# Mutating a nanobody against a putative guanylylate cyclase

The target is a putative guanylylate cyclase from a viral metagenome.

Target sequence: MLPAFMPVMQRADWDCGVVCLIMLLNVTPKDAYAAARACIRNVEKGGIDVRGMKQIARRLRKSLIVVRDPTPEQLTDATGILYGRKPRGWHYMLLFQGVIYDPSDGVVWDLDEACRYKRFKPRVLLLDAT

Starting nanobody, numbered sequentially along the chain: QVQLAETGGGLVQPGGARTLSCAASESTFPPHIMGWYRQAPGKPRELVAEIITSGATYYGDSLKGRFTISRDNAANTVNLQMNNLAPEDTALYYCNAKTARLFRRDKYWGQGTQVTVSS

A model of the two together, with the target as the first chain:
Amino acid sequence: MLPAFMPVMQRADWDCGVVCLIMLLNVTPKDAYAAARACIRNVEKGGIDVRGMKQIARRLRKSLIVVRDPTPEQLTDATGILYGRKPRGWHYMLLFQGVIYDPSDGVVWDLDEACRYKRFKPRVLLLDAT
Amino acid sequence: QVQLAETGGGLVQPGGARTLSCAASESTFPPHIMGWYRQAPGKPRELVAEIITSGATYYGDSLKGRFTISRDNAANTVNLQMNNLAPEDTALYYCNAKTARLFRRDKYWGQGTQVTVSS
Repeated sequence: MLPAFMPVMQRADWDCGVVCLIMLLNVTPKDAYAAARACIRNVEKGGIDVRGMKQIARRLRKSLIVVRDPTPEQLTDATGILYGRKPRGWHYMLLFQGVIYDPSDGVVWDLDEACRYKRFKPRVLLLDAT
Repeated sequence: QVQLAETGGGLVQPGGARTLSCAASESTFPPHIMGWYRQAPGKPRELVAEIITSGATYYGDSLKGRFTISRDNAANTVNLQMNNLAPEDTALYYCNAKTARLFRRDKYWGQGTQVTVSS
């Protein structure tokens, strides 16, 4: 099944979460970036944690459910935003029906491939509850 | 649609070396990941090595640095150099290619090429 949204790449090191919200929540880039800057002081320096993602979604009239330490079964065929650890820090990727889109390079990965080649360890799954 | 053509299998003595080669057919979406899997009789298929277009590689746990994968992106060809071969390396070796487009992963397999290590 193809998604209803177009792929969006991040524009900087700090905004991977914002572009994942654009894709998951089907909101415009203009509204998403404005919401990020309104909700988080110095967002371009500090980035966005899970609390920040929920605040941004709420400002966009959307709601997120947080699943911590998701199991492989919870990720199979799931659609949401994955948040996890990489060697250089934390990163957001879009999960669409079990397949991962990485906004940093525009490449689609299986979970095993993301773990292998990106050294990505998923820790949080964010689900659209709107 | 990607078609894979494997070459390089055959009989080899223990301690010997062999290079497997796999060429992917031309396609609109060239494979992002190419690699090799192997299957010995009565055992599950296992990953031997993978390489992505950037050149990053991954090797299966059992290989101990004896195998080297390389790739020519312009030719869509992947090679597996196998050194210091032992009887436990006897298996049918399958070329694998993975493509990605629009949030979909397509996976392709070759027919396999037999490598037999016998004393």

All structures and binding outcomes here are computer predictions, not measurements.

## Round 1: His32→Leu

His32, in the binder's CDR1, rests against target Val107. Our calculations indicate that His32→Leu favors complex formation, and this variant becomes the incumbent. Leucine keeps that contact and also reaches target Trp109, probably because a nonpolar side chain suits this hydrophobic strand.

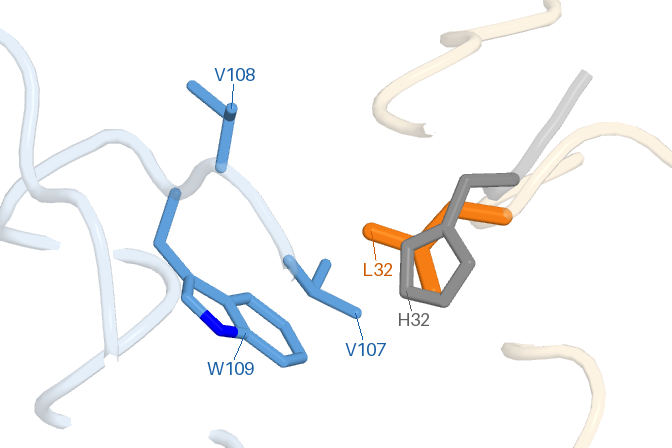
His32→Leu beside target Val107, Val108 and Trp109, with the old side chain gray, the new one orange and target residues blue. Only one of the repeated predictions is pictured each time, with dashes for its possible hydrogen bonds; the text goes by what most predictions agree on, which may be fewer bonds.

## Round 2: Leu32→Ile and Phe103→Trp

Binder Leu32 touches target Val107 and Trp109, while Phe103 in CDR3 meets target Pro3, Pro7 and Tyr101. Compared with the incumbent, the predicted outcome is a loss.

Tryptophan adds target Phe5, Leu94 and Phe96, but isoleucine only grazes Val107, and binder Arg105 loses its salt bridge to target Asp110. These losses may outweigh the broader aromatic contact.

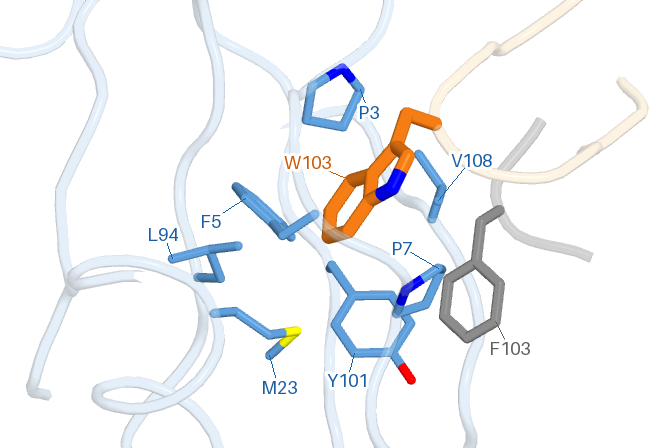
Phe103→Trp among target residues including Pro3, Phe5, Pro7, Leu94 and Tyr101.

## Round 3: Phe103→Leu and Arg104→Tyr

Binder Phe103 lies against target Pro3, Pro7 and Tyr101, and its neighbor Arg104 brushes target Met1 and Val108. The pair of mutations is modelled as unfavorable.

Leucine contacts target Pro3, Ala4, Phe5 and Phe96, and tyrosine leans on Met1. Losing touch with target Pro7 and Tyr101 may be costly, as may losing the salt bridge from binder Arg105 to target Asp110.

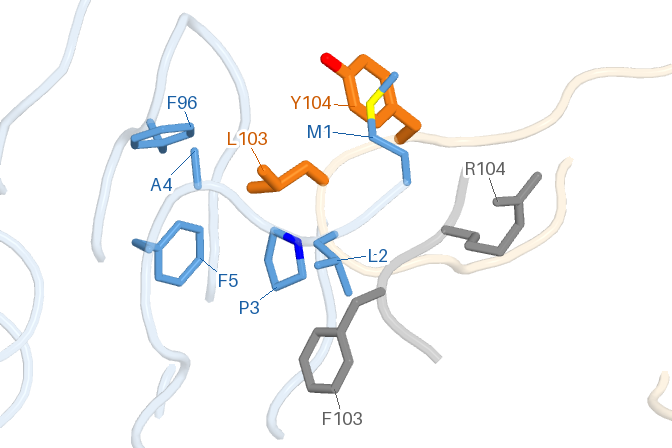
Phe103→Leu and Arg104→Tyr near target Met1, Pro3, Phe5 and Phe96, with the old binder overlaid on the new pose.

## Round 4: Phe103→Trp and Arg104→Leu

The same binder residues change: Phe103, against target Pro3, Pro7 and Tyr101, and the scarcely engaged Arg104. Predicted binding afterward is about unchanged, so the incumbent stays.

Tryptophan trades target Pro7 for Phe5, Leu94, Phe96, Val99 and Val108, while leucine meets target Leu2. The patch seems to accommodate a larger ring, but touching more residues need not improve a design.

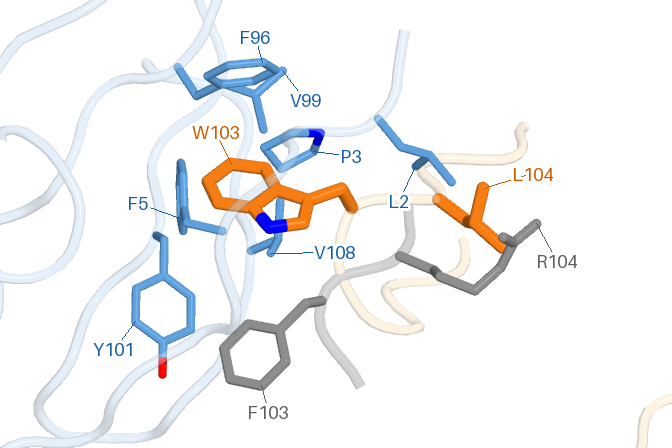
Phe103→Trp and Arg104→Leu with target residues including Leu2, Phe5, Phe96 and Tyr101.

## Round 5: Arg105→Leu

Arg105 in CDR3 forms salt bridges with target Asp110 and Glu113, and it both touches target Val108 and hydrogen-bonds to its backbone. Our calculations indicate that Arg105→Leu strongly disfavors complex formation.

The variant cannot be placed reliably on the target. Leucine's side chain offers neither charge nor hydrogen bonds, which likely leaves this acidic patch short of a partner.

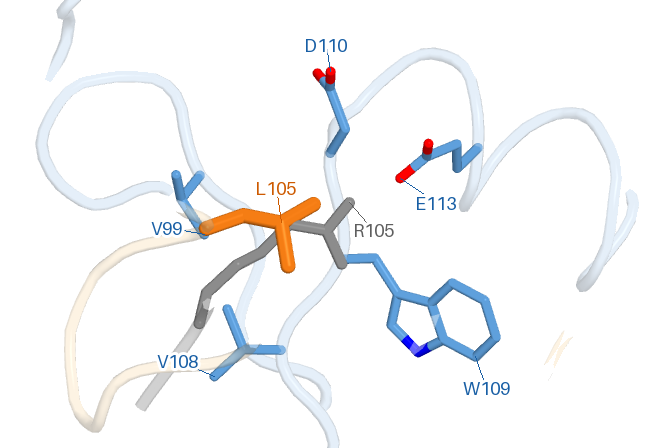
Arg105→Leu near target Val108, Asp110 and Glu113.

## Round 6: Ile33→Tyr and Arg105→Phe

Ile33 in CDR1 sits against target Glu113, which, along with Asp110, also pairs with binder Arg105. Against the incumbent, the computed outcome is a large loss.

No dependable binding geometry emerges. Removing the positive charge could be explanation enough, as round 5 suggests, so the tyrosine's own effect is unknown.

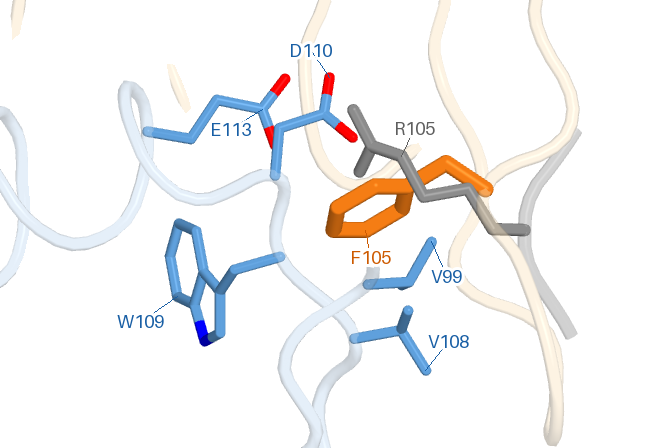
Arg105→Phe near target Val108, Asp110 and Glu113, with the variant overlaid on the earlier design's pose.

## Round 7: Phe103→Asn

The ring of binder Phe103 contacts target Pro3, Pro7 and Tyr101. Phe103→Asn is predicted to be unfavorable for binding.

The complex is too uncertain to assign new contacts. A small polar amide is probably a poor substitute for a phenyl ring on a surface of prolines and aromatics.

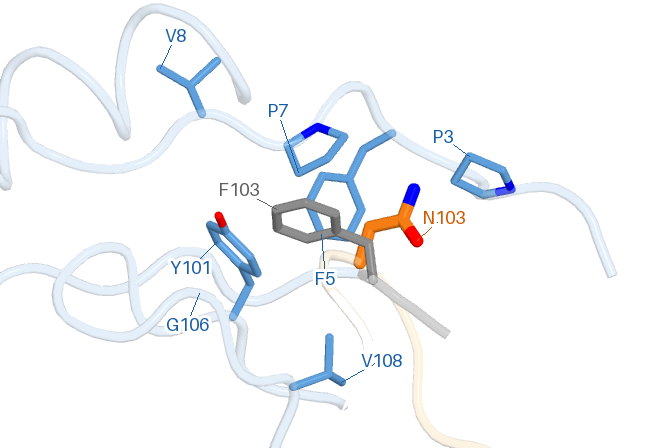
Phe103→Asn among target residues including Pro3, Phe5, Pro7 and Tyr101.

## Round 8: Leu32→Ile and Arg105→Tyr

Binder Leu32 covers target Val107 and Trp109, and binder Arg105 bridges target Asp110 and Glu113. Expected binding after these mutations is sharply reduced.

The variant has no trustworthy placement. Tyrosine can donate a hydrogen bond but carries no positive charge, a likely problem here, although the isoleucine may contribute too.

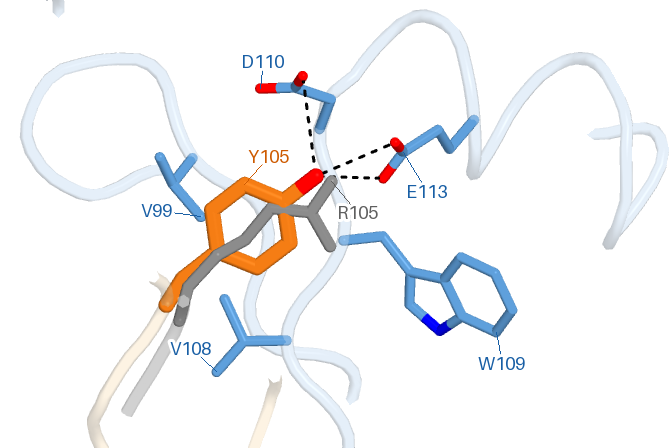
Arg105→Tyr near target Val108, Asp110 and Glu113.

## Round 9: Ala100→Ser and Leu102→Gly

In CDR3, Ala100 only skims target Val107 and Val108, and Leu102 makes no lasting contact. Our calculations indicate that the pair favors complex formation, and both mutations join Leu32 in the incumbent.

Serine hydrogen-bonds to the backbone of target Val108, glycine lightly touches the same residue, and binder Phe103 lets go of target Pro3. The hydroxyl may anchor the loop while glycine eases its bend, but neither effect is isolated.

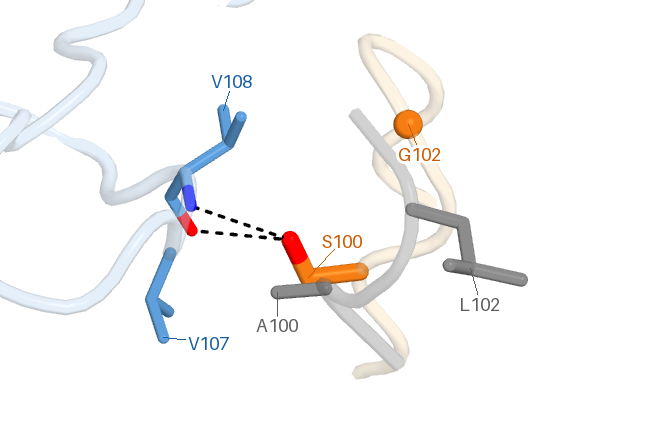
Ala100→Ser and Leu102→Gly beside target Val107 and Val108.

## Round 10: Ile52→Leu and Arg105→Lys

Ile52 in CDR2 rests on target Tyr117, while binder Arg105 touches target Val108 and pairs with Asp110 and Glu113. Relative to the incumbent, the predicted outcome is a gain, and both mutations carry forward.

Leucine reaches target Trp109 as well as Tyr117. Lysine keeps the Glu113 salt bridge and lies against Asp110. Elsewhere, binder Glu50 settles against target Tyr117, and binder Phe103 gains target Met6 and Met23. Closer packing with the charge preserved plausibly explains the joint benefit.

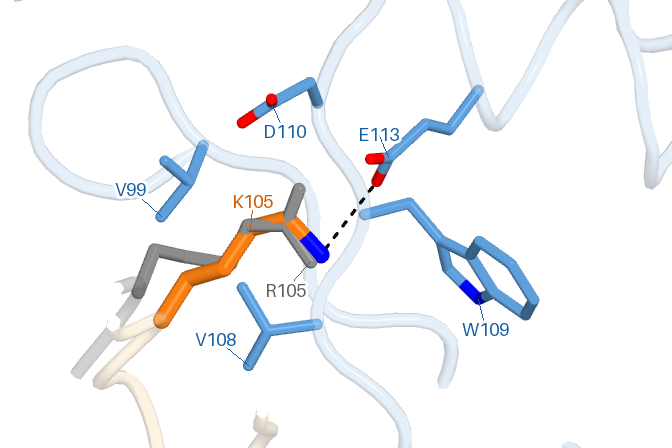
Arg105→Lys near target Val108, Trp109, Asp110 and Glu113.

## Round 11: Tyr58→His and Ser100→Asp

Tyr58 in CDR2 lies against the target's helical Arg116 and Tyr117, and binder Ser100 hydrogen-bonds to the backbone of target Val108. Together, the mutations are modelled as highly unfavorable.

The variant's position on the target is unresolved. Aspartate may put an unpaired charge near the target backbone, and histidine offers a smaller ring, so either could be responsible.

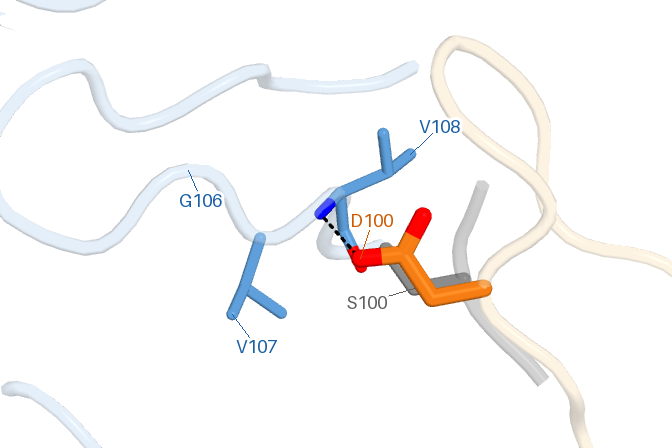
Ser100→Asp beside target Gly106, Val107 and Val108.

## Round 12: Tyr58→Ile

Binder Tyr58, in contact with target Arg116 and Tyr117, now changes alone. Predicted binding after Tyr58→Ile is greatly reduced.

Isoleucine retains both partners, and binder Lys105 gains target Val108, but binder Glu50 and Ala56 lose their packing against target Tyr117. The broad tyrosine ring may seat CDR2 on the helix in a way that a branched aliphatic chain cannot.

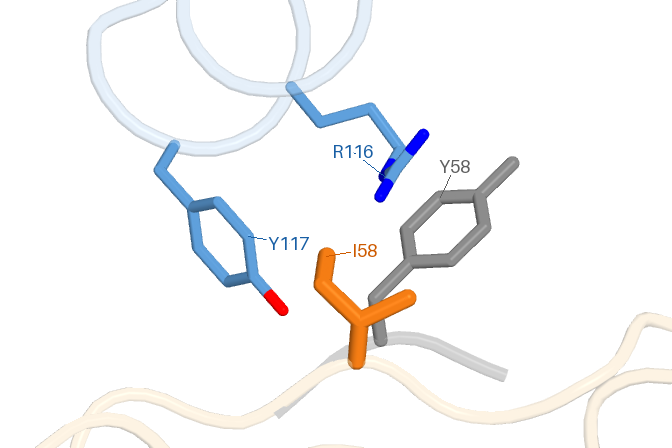
Tyr58→Ile next to target Arg116 and Tyr117.

## Round 13: Ser100→Trp and Gly102→Tyr

Binder Ser100 bonds to the backbone of target Val108, while binder Gly102 just brushes target Pro7, Tyr101 and Val108. Our calculations indicate that these mutations disfavor complex formation.

Tryptophan spreads over target Gly106, Val107 and Val108, and tyrosine meets Pro7. Serine's hydrogen bond disappears, although binder Lys105 gains one to the same target residue's backbone. The contacts alone do not explain the loss, but the bulky rings may strain the loop.

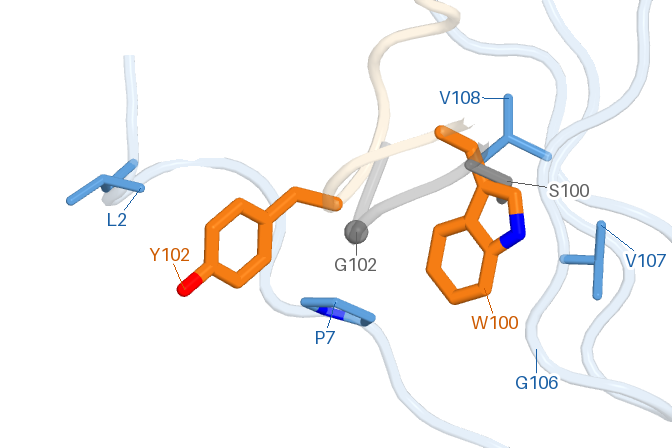
Ser100→Trp and Gly102→Tyr near target Pro7, Gly106, Val107 and Val108.

## Round 14: Glu50→Ser and Phe103→Leu

Glu50 in CDR2 makes a salt bridge with target Arg116 and a hydrogen bond with Tyr117. Binder Phe103 nestles among target Phe5, Met6, Pro7, Met23, Leu94, Phe96 and Tyr101. Set against the incumbent, the computed outcome is a heavy loss.

No credible complex is available to inspect. Serine cannot keep the salt bridge and leucine offers less surface than phenylalanine, so separate anchors may weaken at once.

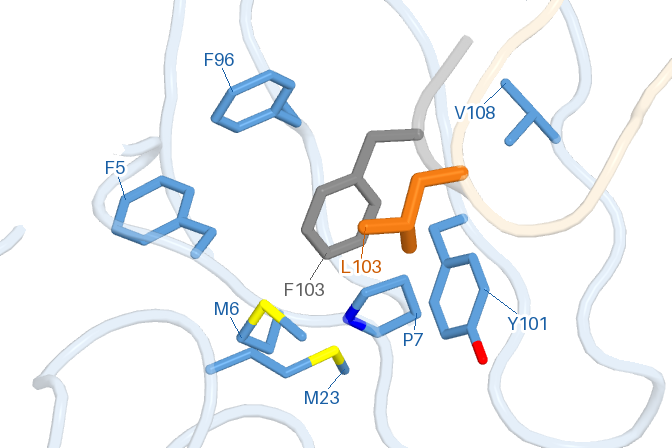
Phe103→Leu near target Phe5, Met6, Pro7, Met23, Phe96 and Tyr101, with the variant overlaid on the earlier design's pose.

## Round 15: Phe29→Ser

Phe29 in CDR1 has no consistent contact with the target. Expected binding after Phe29→Ser is essentially unchanged, and the incumbent stays.

Serine does not engage the target either, which probably explains the indifference. Binder Ala56 loses contact with target Tyr117 at no evident cost.

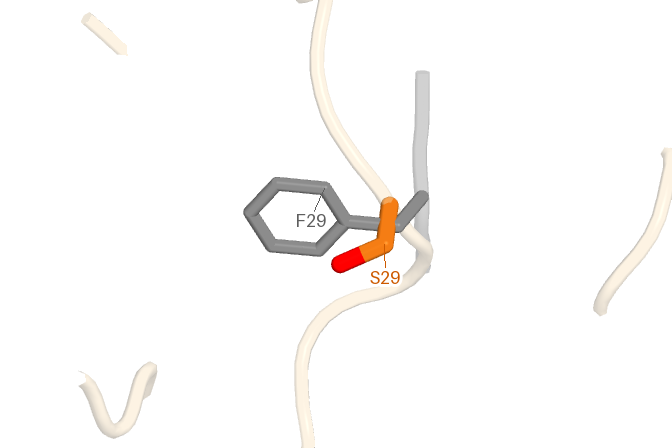
Phe29→Ser, with no target residue close enough to draw.

## The final design

The best design is the incumbent from round 10, carrying His32→Leu, Ile52→Leu, Ala100→Ser, Leu102→Gly and Arg105→Lys. It is predicted to bind far better than the starting nanobody, with moderate confidence in the modelled interface.

Final sequence: QVQLAETGGGLVQPGGARTLSCAASESTFPPLIMGWYRQAPGKPRELVAEILTSGATYYGDSLKGRFTISRDNAANTVNLQMNNLAPEDTALYYCNAKTSRGFRKDKYWGQGTQVTVSS

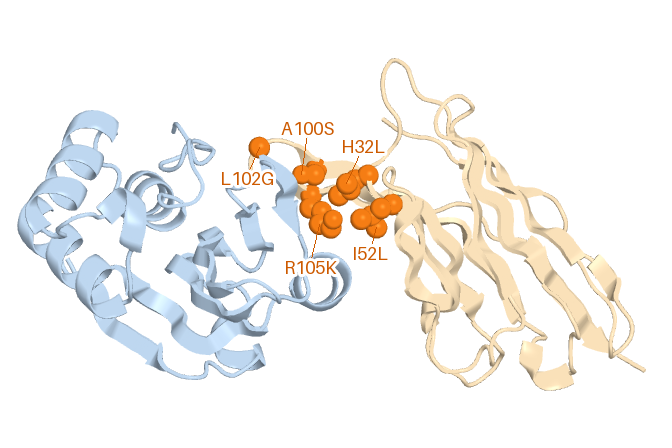
The final complex, with the target pale blue, the binder pale orange and side chains that differ from the start as orange spheres.

## What this target wants from a binder

The predictions favor positive charge facing target Asp110 and Glu113, supplied by binder Lys98, Lys105 and Lys107. Position 105 accepts arginine or lysine, whereas every variant with an uncharged residue there fares far worse.

The target's hydrophobic patch around Phe5, Pro7, Phe96 and Tyr101 appears to prefer an aromatic ring at binder position 103. Phenylalanine serves, variants with tryptophan at best break even, and those with leucine or asparagine fall behind, though only asparagine is tested alone.

At the target's Arg116 and Tyr117, the favored arrangement is an acidic Glu50, an aromatic Tyr58 and a nonpolar Leu52 on the binder. Along the target strand from Val107 to Trp109, it is leucine at binder position 32 and the small Ser100 and Gly102 as a pair, with serine bonding to the backbone.

The predictions argue against removing the charge at binder position 105, replacing the tyrosine at 58, or crowding 100 and 102 with large rings. They favor modest changes that add packing or a hydrogen bond while preserving the charged and aromatic anchors.